Minibinder design against an ImmA/IrrE family metallo-endopeptidase

A tryptophan on a strand, with an aspartate nearby, marks the binding site on this ImmA/IrrE family metallo-endopeptidase from Acidimicrobiales. All structures and outcomes here come from computational prediction, and real binding may differ.

Target sequence, possibly a single domain: MAAWNPWRALRAMDVDLWFAALGGPRGLWTRTGGRDEILLEETLGRRERREVLAHELVHVERGIGWPLATAATMQLEEDRVWRVALRRLAPPAEVRAFLVRRATVGPVSVADLAEEFDLTIQGAERVAHLLSLEVGVVHPEAMEPERHPDR

Starting 67-residue binder: MRVRIRRRIRIRATSPERALRLVRLLERLVYELRRNLEVVNPRITIEVDGDNYTAVLEYEVVVDEDD

A model of the two together, with the target as the first chain:
């Protein structure tokens, strides 16, 4: 109940969801006449479908339409939307708490993160990456605030 | 040699209003497909059969089979 669920969030929104073989894209969103439509690739596995739906729901909430002025602007929006969606599926505070608990038992893998937060391996990798950018620390046993690593 | 592969996507809508909105969604799909594919002759229609309204996208993808 407390964990954010994109399927529950969808039911609380006035959004139509469709499935089809898309031929490449995994998900799409449009708003026409104030009504939102989402289209998902029908062959996605359960975890990937959950991640892609979360992504499209963030588009709905942000309301930034298509097409955008440039490919670069579109990519920046896509990156932002993924960051928001993944943080909902795996909230940073809960991820940090999980890592602290598991560090006392042994090393934490990306697969452990994926299982804990019901993510694909790729989604869990991205969550881990997003978290590392916030704290800049990769040593879980000595959890102290540190500066971000140099880029 | 350049060949054309035909593709067809059908989405059955529950109302004519939803079918019309699906046209816009399929327009976006064409845009996204064109980012990586040579898509030609896209056509979006609504097929009506009794109370069934189906949004249909048909298009061709040009591929080079000599590669």
């Amino acid at each position: 109940m407390a964990a954010w669920n994109p399927w529950r969030a969808l039911r609380a929104m006035d959004v139509d969801l469709w499935f089809a073989a898309l031929g490449g894209p995994r998900g799409l969103w449009t708003r026409t006449g104030g009504r939102d439509e989402i289209l998902l690739e029908e062959t996605l596995g359960r975890r990937e479908r959950r991640e892609v739906l979360a992504h499209e729901l963030v588009h709905v909430e942000r309301g930034i339409g298509w097409p955008l002025a440039t490919a670069a602007t579109m990519q920046l929006e896509e990156d932002r939307v993924w960051r928001v969606a993944l943080r909902r599926l795996a909230p940073p505070a809960e991820v940090r708490a999980f890592l602290v608990r598991r560090a006392t038992v042994g090393p934490v893998s990306v697969a452990d993160l994926a299982e804990e937060f019901d993510l694909t391996i790729q989604g869990a990798e991205r969550v881990a990456h997003l978290l590392s950018l916030e704290v800049g620390v990769v040593h879980p046993e000595a959890m102290e605030p540190e500066r971000h690593p140099d880029r | 040699m350049r060949v054309r592969i035909r593709r067809r996507i059908r989405i059955r809508a529950t109302s004519p209003e939803r079918a019309l909105r699906l046209v816009r969604l399929l327009e976006r799909l064409v845009y996204e497909l064109r980012r990586n594919l040579e898509v030609v002759n896209p056509r979006i229609t609504i097929e009506v059969d009794g109370d069934n309204y189906t949004a249909v996208l048909e298009y061709e993808v040009v591929v080079d089979e000599d590669d």

The tryptophan is target W18 and the aspartate target D16. The binder lays its first helix across the site, with its first strand alongside. Each variant is made from the current lead, initially the starting design, and compared with it.

Variant 1. The substitutions are T14D and L22F. Binder T14, in a loop, grazes target W18, while helix residue L22 rests against it. The predicted effect on binding is strongly unfavorable, and the lead stands. Binder F22 still meets the tryptophan, but D14 has no lasting contact, and I11 loses target W18 and A20. The larger ring may push the binder's strand away, though the new charge could also contribute.

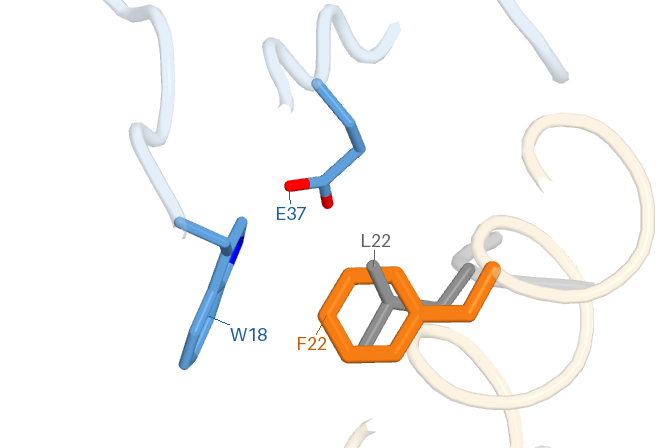
L22F near target W18 and E37, with the old side chain gray, the new one orange and target residues blue. Throughout, dashed lines are the polar contacts of just the one model drawn; the discussion ignores those that don't recur across predictions.

Variant 2. R12H and L22W change a binder strand residue that brushes target W18 and the leucine that lies on it. This one is a drop, with far weaker predicted binding. Binder H12 settles against target W18, and W22 reaches target D16, W18 and E37. However, binder I11 loses target A20, and R18 no longer lies against target D16 and W18. As with phenylalanine, an aromatic at binder position 22 seems to displace its neighbors.

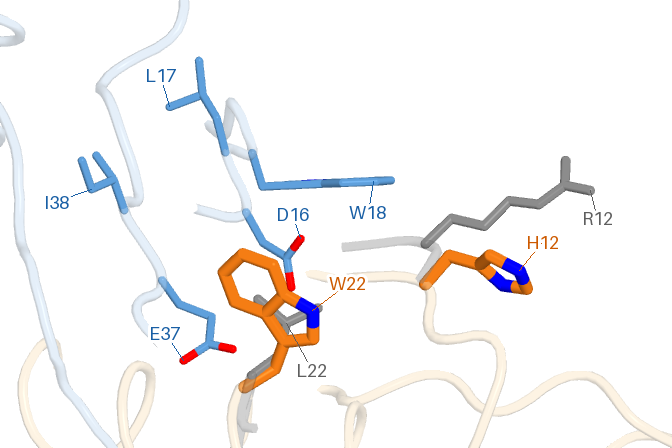
L22W and R12H with target D16, L17, W18, E37 and I38.

Variant 3. R21Q and R28Y replace two helix arginines. Binder R21 forms salt bridges with target D16 and E37, while R28 contacts target L28, T30 and W66 and hydrogen-bonds to the W29 backbone. The variant shows sharply reduced binding in the model and is discarded. Binder Y28 keeps those neighbors without the hydrogen bond, and Q21 touches target R35 and E37 but cannot form salt bridges. Lost charge pairing is a plausible cause, though neither substitution is tested alone.

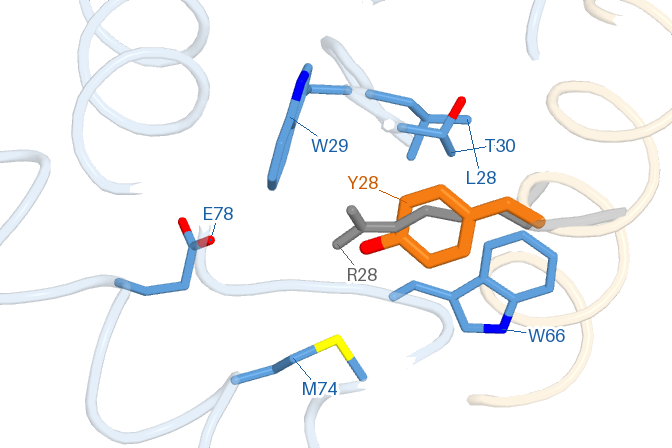
R28Y among target L28, W29, T30, W66, M74 and E78.

Variant 4. A13G alters a binder loop residue that skims target W18, and Y31L a helix residue lying against target W66 and M74. Binding is expected to decrease relative to the current lead, which stays. Binder L31 retains target W66 but not M74, and G13 has no consistent contact. Leucine probably covers this hydrophobic patch less well than a ring, and glycine may loosen the loop.

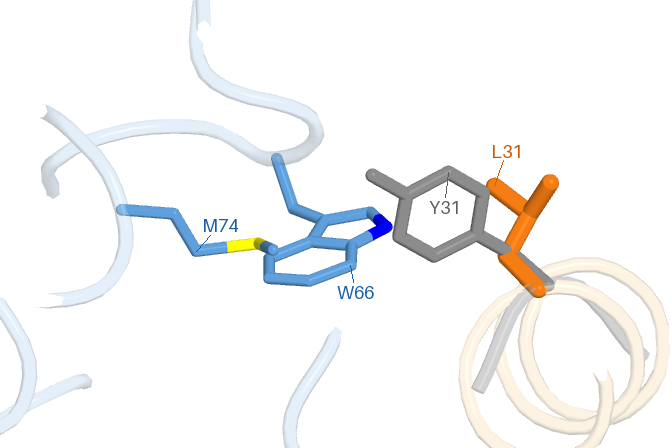
Y31L beside target W66 and M74.

Variant 5. L25F and R28E sit about a helical turn apart. Binder L25 nestles among target L28, W29, T30, E37 and L39, next to where binder R28 bonds to the target backbone. Under this pair, predicted binding is much worse, so neither is kept. The model cannot place the binder reliably, leaving no contacts to interpret. Phenylalanine may be too bulky, and glutamate cannot donate the hydrogen bond that arginine does.

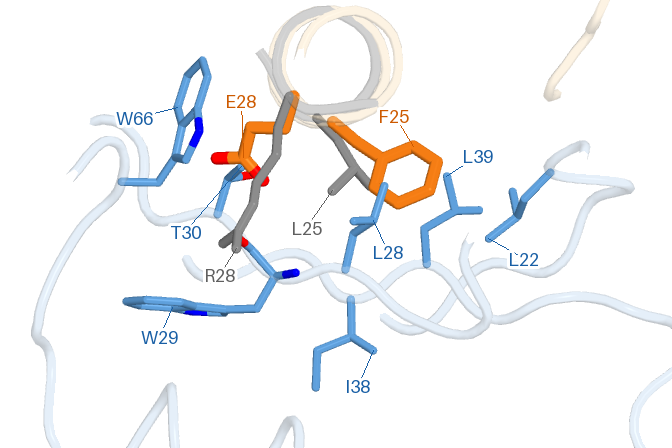
L25F and R28E, laid onto the earlier design's pose, with target L22, L28, W29, T30, I38, L39 and W66.

Variant 6. L25Y comes with L29N, which replaces a binder helix leucine touching target L22, P25 and L28. The variant shows far poorer predicted binding and is set aside. Its position on the target is uncertain. Tyrosine could crowd the target's strands, while asparagine puts a polar amide against a nonpolar patch and favors helix less than leucine does.

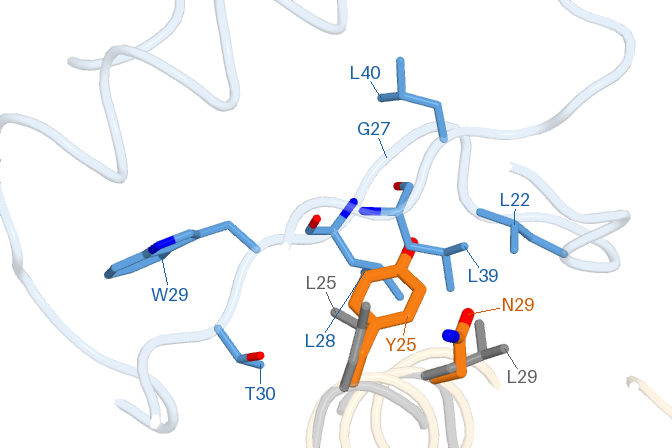
L25Y and L29N, overlaid on the earlier design's pose, with target L22, G27, L28, W29, T30, L39 and L40.

Variant 7. The substitutions are R24V and L37Q. Binder R24, on the helix, leans on target T32, and loop residue L37 only brushes target G23. The predicted effect on binding is favorable, and this variant becomes the current lead. Binder V24 makes only glancing contact with target T30 and T32, while Q37 hydrogen-bonds to the backbone of target G23. An amide suits exposed loop backbone and may explain the gain, although this comparison cannot separate the substitutions.

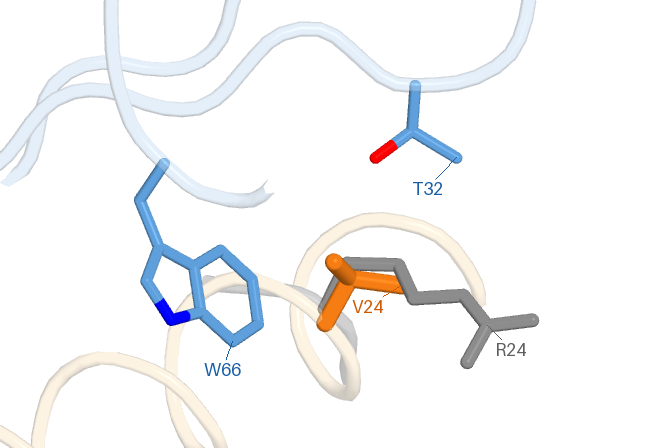
R24V with target T32 and W66.

Variant 8. E32Q changes a binder helix residue resting on target L28, and Y59F a third-strand residue grazing target L22 and G23. This is a drop, predicted to bind much worse. Binder Q32 touches target P25 and L28, and I9 gains target L22, but F59 has no stable contact and Y31 loses target M74. These modest shifts do not readily explain so large a loss.

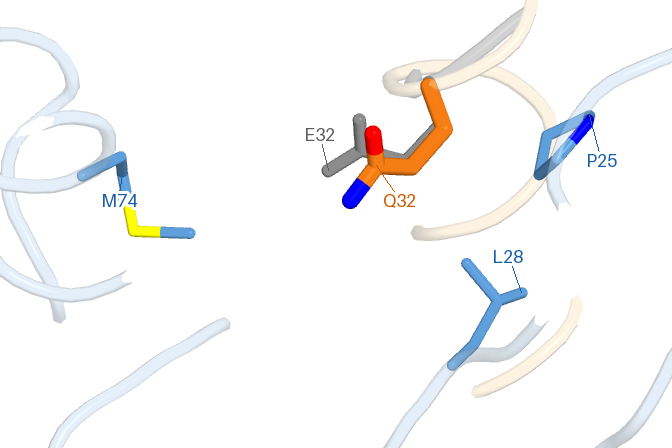
E32Q near target P25, L28 and M74.

Variant 9. L29V and E32D shorten two binder helix side chains, the first touching target L22, P25 and L28, the second target L28. The variant shows greatly reduced binding in the prediction, and the lead is unchanged. No dependable binding arrangement emerges. Both replacements have less reach and are poorer helix formers, so packing and helix stability may suffer together.

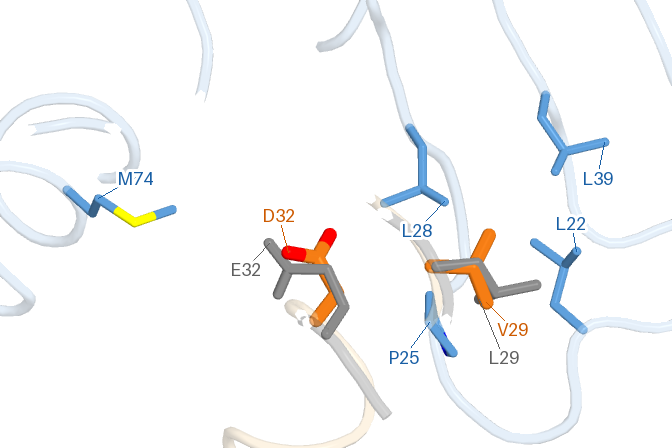
L29V and E32D with target L22, P25, L28, L39 and M74.

Variant 10. R18T and E27D both lie on the helix. Binder R18 covers target W18 and forms a salt bridge with target D16, close to the positive target R35, while binder E27 skims target W66. Binding is expected to stay about level with the current lead, which is retained. Binder T18 keeps the tryptophan contact and D27 still skims target W66, but both T18 and R21 lack a salt bridge to target D16. That pairing may be dispensable, or its loss offset by less repulsion from target R35.

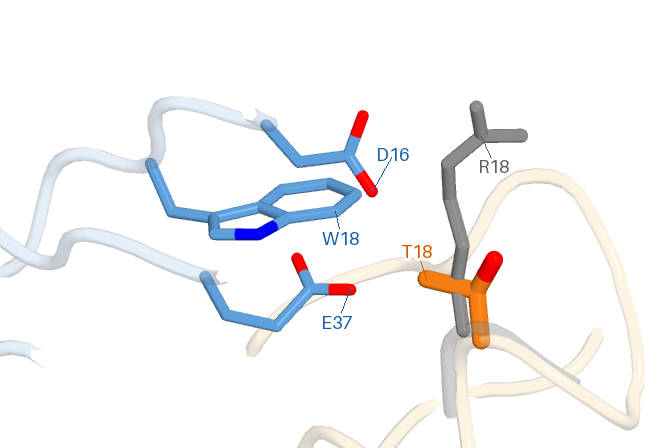
R18T beside target D16, W18 and E37.

Variant 11. V24R reverses an earlier substitution at a binder position lightly touching target T30 and T32, and L26F changes a helix residue with no regular target contact. Under this pair, predicted binding is essentially unaffected, and neither is adopted. Binder R24 returns to target T32, while F26 grazes target L39 and I11 loses it. Since restoring arginine costs little, L37Q is the likelier source of the gain in variant 7, unless F26 compensates here.

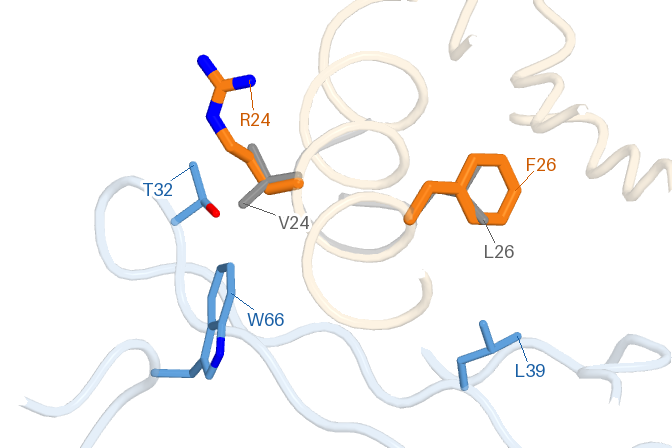
V24R and L26F with target T32, L39 and W66.

Variant 12. T14Y replaces the binder loop threonine near target W18, and L25H the leucine surrounded by target L28, W29, T30, E37 and L39. The variant shows much poorer predicted binding and is not kept. The model finds no convincing placement. Every ring tried at binder position 25 has now had this result, which suggests limited room, although each came with another substitution.

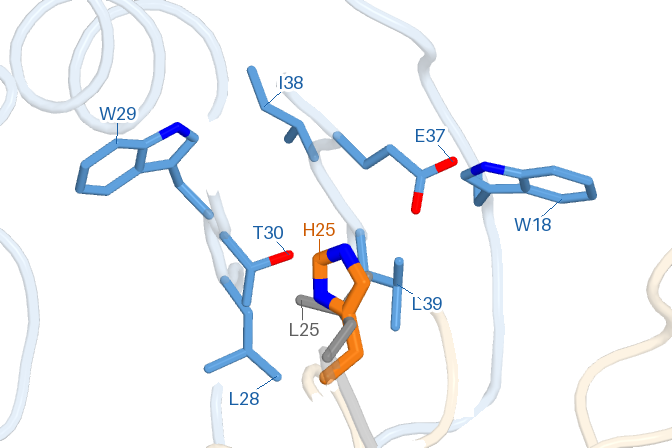
L25H among target W18, L28, W29, T30, E37, I38 and L39.

Variant 13. The substitutions are E27K and R28S. Binder E27 brushes target W66, while R28 lies along target T30 and W66 and bonds to the W29 backbone. The predicted effect on binding is heavily unfavorable, so the lead holds. Binder K27 makes no lasting contact, and S28 only skims target L28 and T30. Binder I9 gains target A21 and L22 as L25 loses target L28 and E37, suggesting a shifted pose. Serine is probably too short to replace the arginine's packing.

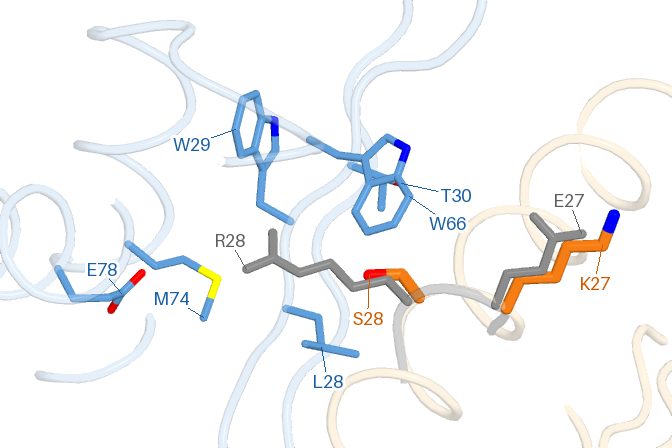
R28S and E27K with target L28, W29, T30, W66, M74 and E78.

Variant 14. R18K changes the binder arginine on target D16 and W18, and L25A trims the leucine that meets target L28, W29, T30, E37 and L39. This one is a keeper, predicted to bind better, and becomes the current lead. Binder K18 preserves the salt bridge and tryptophan contact without the close approach to target R35. Binder A25 touches only target L39, and E32 loses target L28. Despite the reduced contact, helix-favoring alanine may let the helix sit more comfortably, or lysine may ease repulsion.

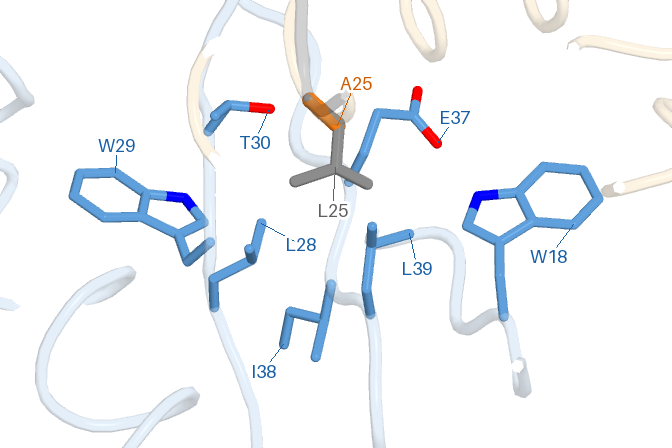
L25A among target W18, L28, W29, T30, E37, I38 and L39.

Variant 15. K18N replaces the binder lysine paired with target D16, and R28F the arginine touching target T30, W66 and the W29 backbone. The variant shows roughly unchanged binding in the model, and the lead stays. Binder N18 retains only target W18, which binder T14 now also contacts. Binder F28 spreads across target L28, T30, W66 and M74, so hydrophobic packing may make up for the lost hydrogen bond. This tolerance for a ring also points toward R21Q as the problem in variant 3, though the backgrounds differ.

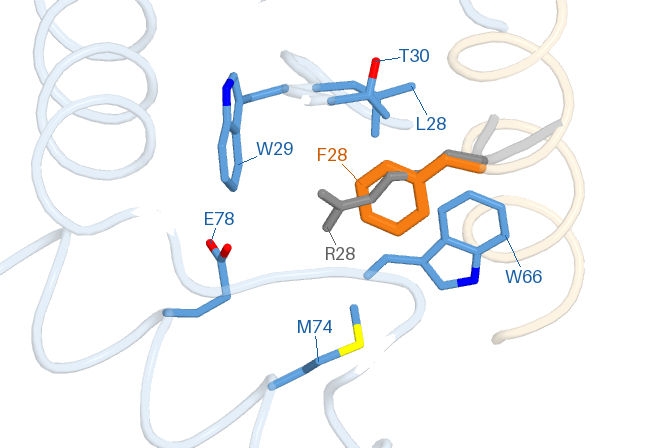
R28F with target L28, W29, T30, W66, M74 and E78.

Variant 16. K18R reverts the binder lysine on target D16 and W18, and E65D changes a third-strand residue with no persistent target contact. Binding is expected to remain about level, and neither substitution is carried forward. Binder R18 keeps the salt bridge and again approaches target R35, while D65 stays out of contact. With arginine and lysine apparently interchangeable, L25A most likely accounts for the gain in variant 14.

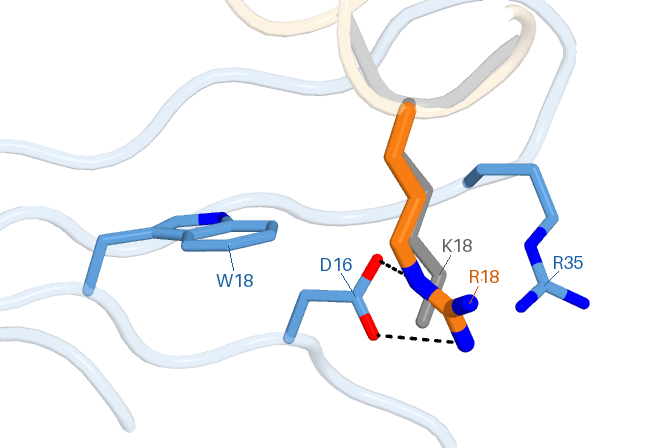
K18R beside target D16, W18 and R35.

The best design overall is variant 14, carrying R18K, R24V, L25A and L37Q. It is predicted to bind far better than the starting design, with a confidently modelled interface.

Final binder: MRVRIRRRIRIRATSPEKALRLVVALERLVYELRRNQEVVNPRITIEVDGDNYTAVLEYEVVVDEDD

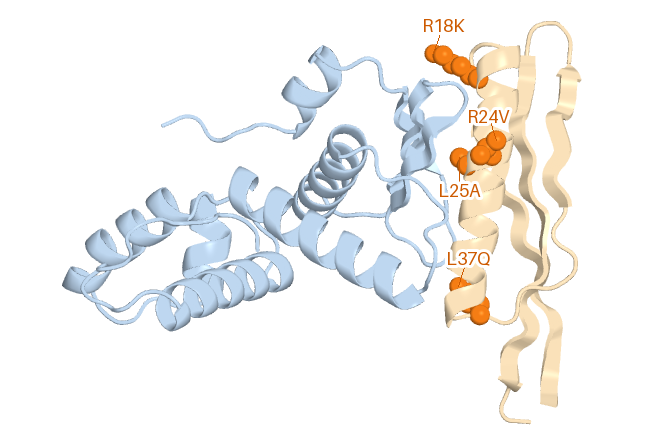
The final complex, with the target pale blue, the binder pale orange and side chains that differ from the start shown as orange spheres.

The predictions favor a helix that fits closely against the target's strands, with a small side chain at binder position 25 facing target L39. Aliphatic residues carry the surrounding surface: binder I11 and L22 against target W18, and binder I9, L29 and L33 along the target loop from L22 to P25. Binder position 28 appears to need a large side chain, arginine or phenylalanine, across target T30 and W66, with binder Y31 covering target W66 and M74.

Among polar contacts, the predictions favor binder R21 paired with target D16 and E37, and binder Q37 bonded to the backbone of target G23. Binder positions 18 and 24 are more permissive. They disfavor rings at binder positions 22 and 25, short or acidic residues at 28, and shorter or polar replacements at 29, and changes at 32 also fare badly. Because all substitutions come in pairs, these preferences remain inferences.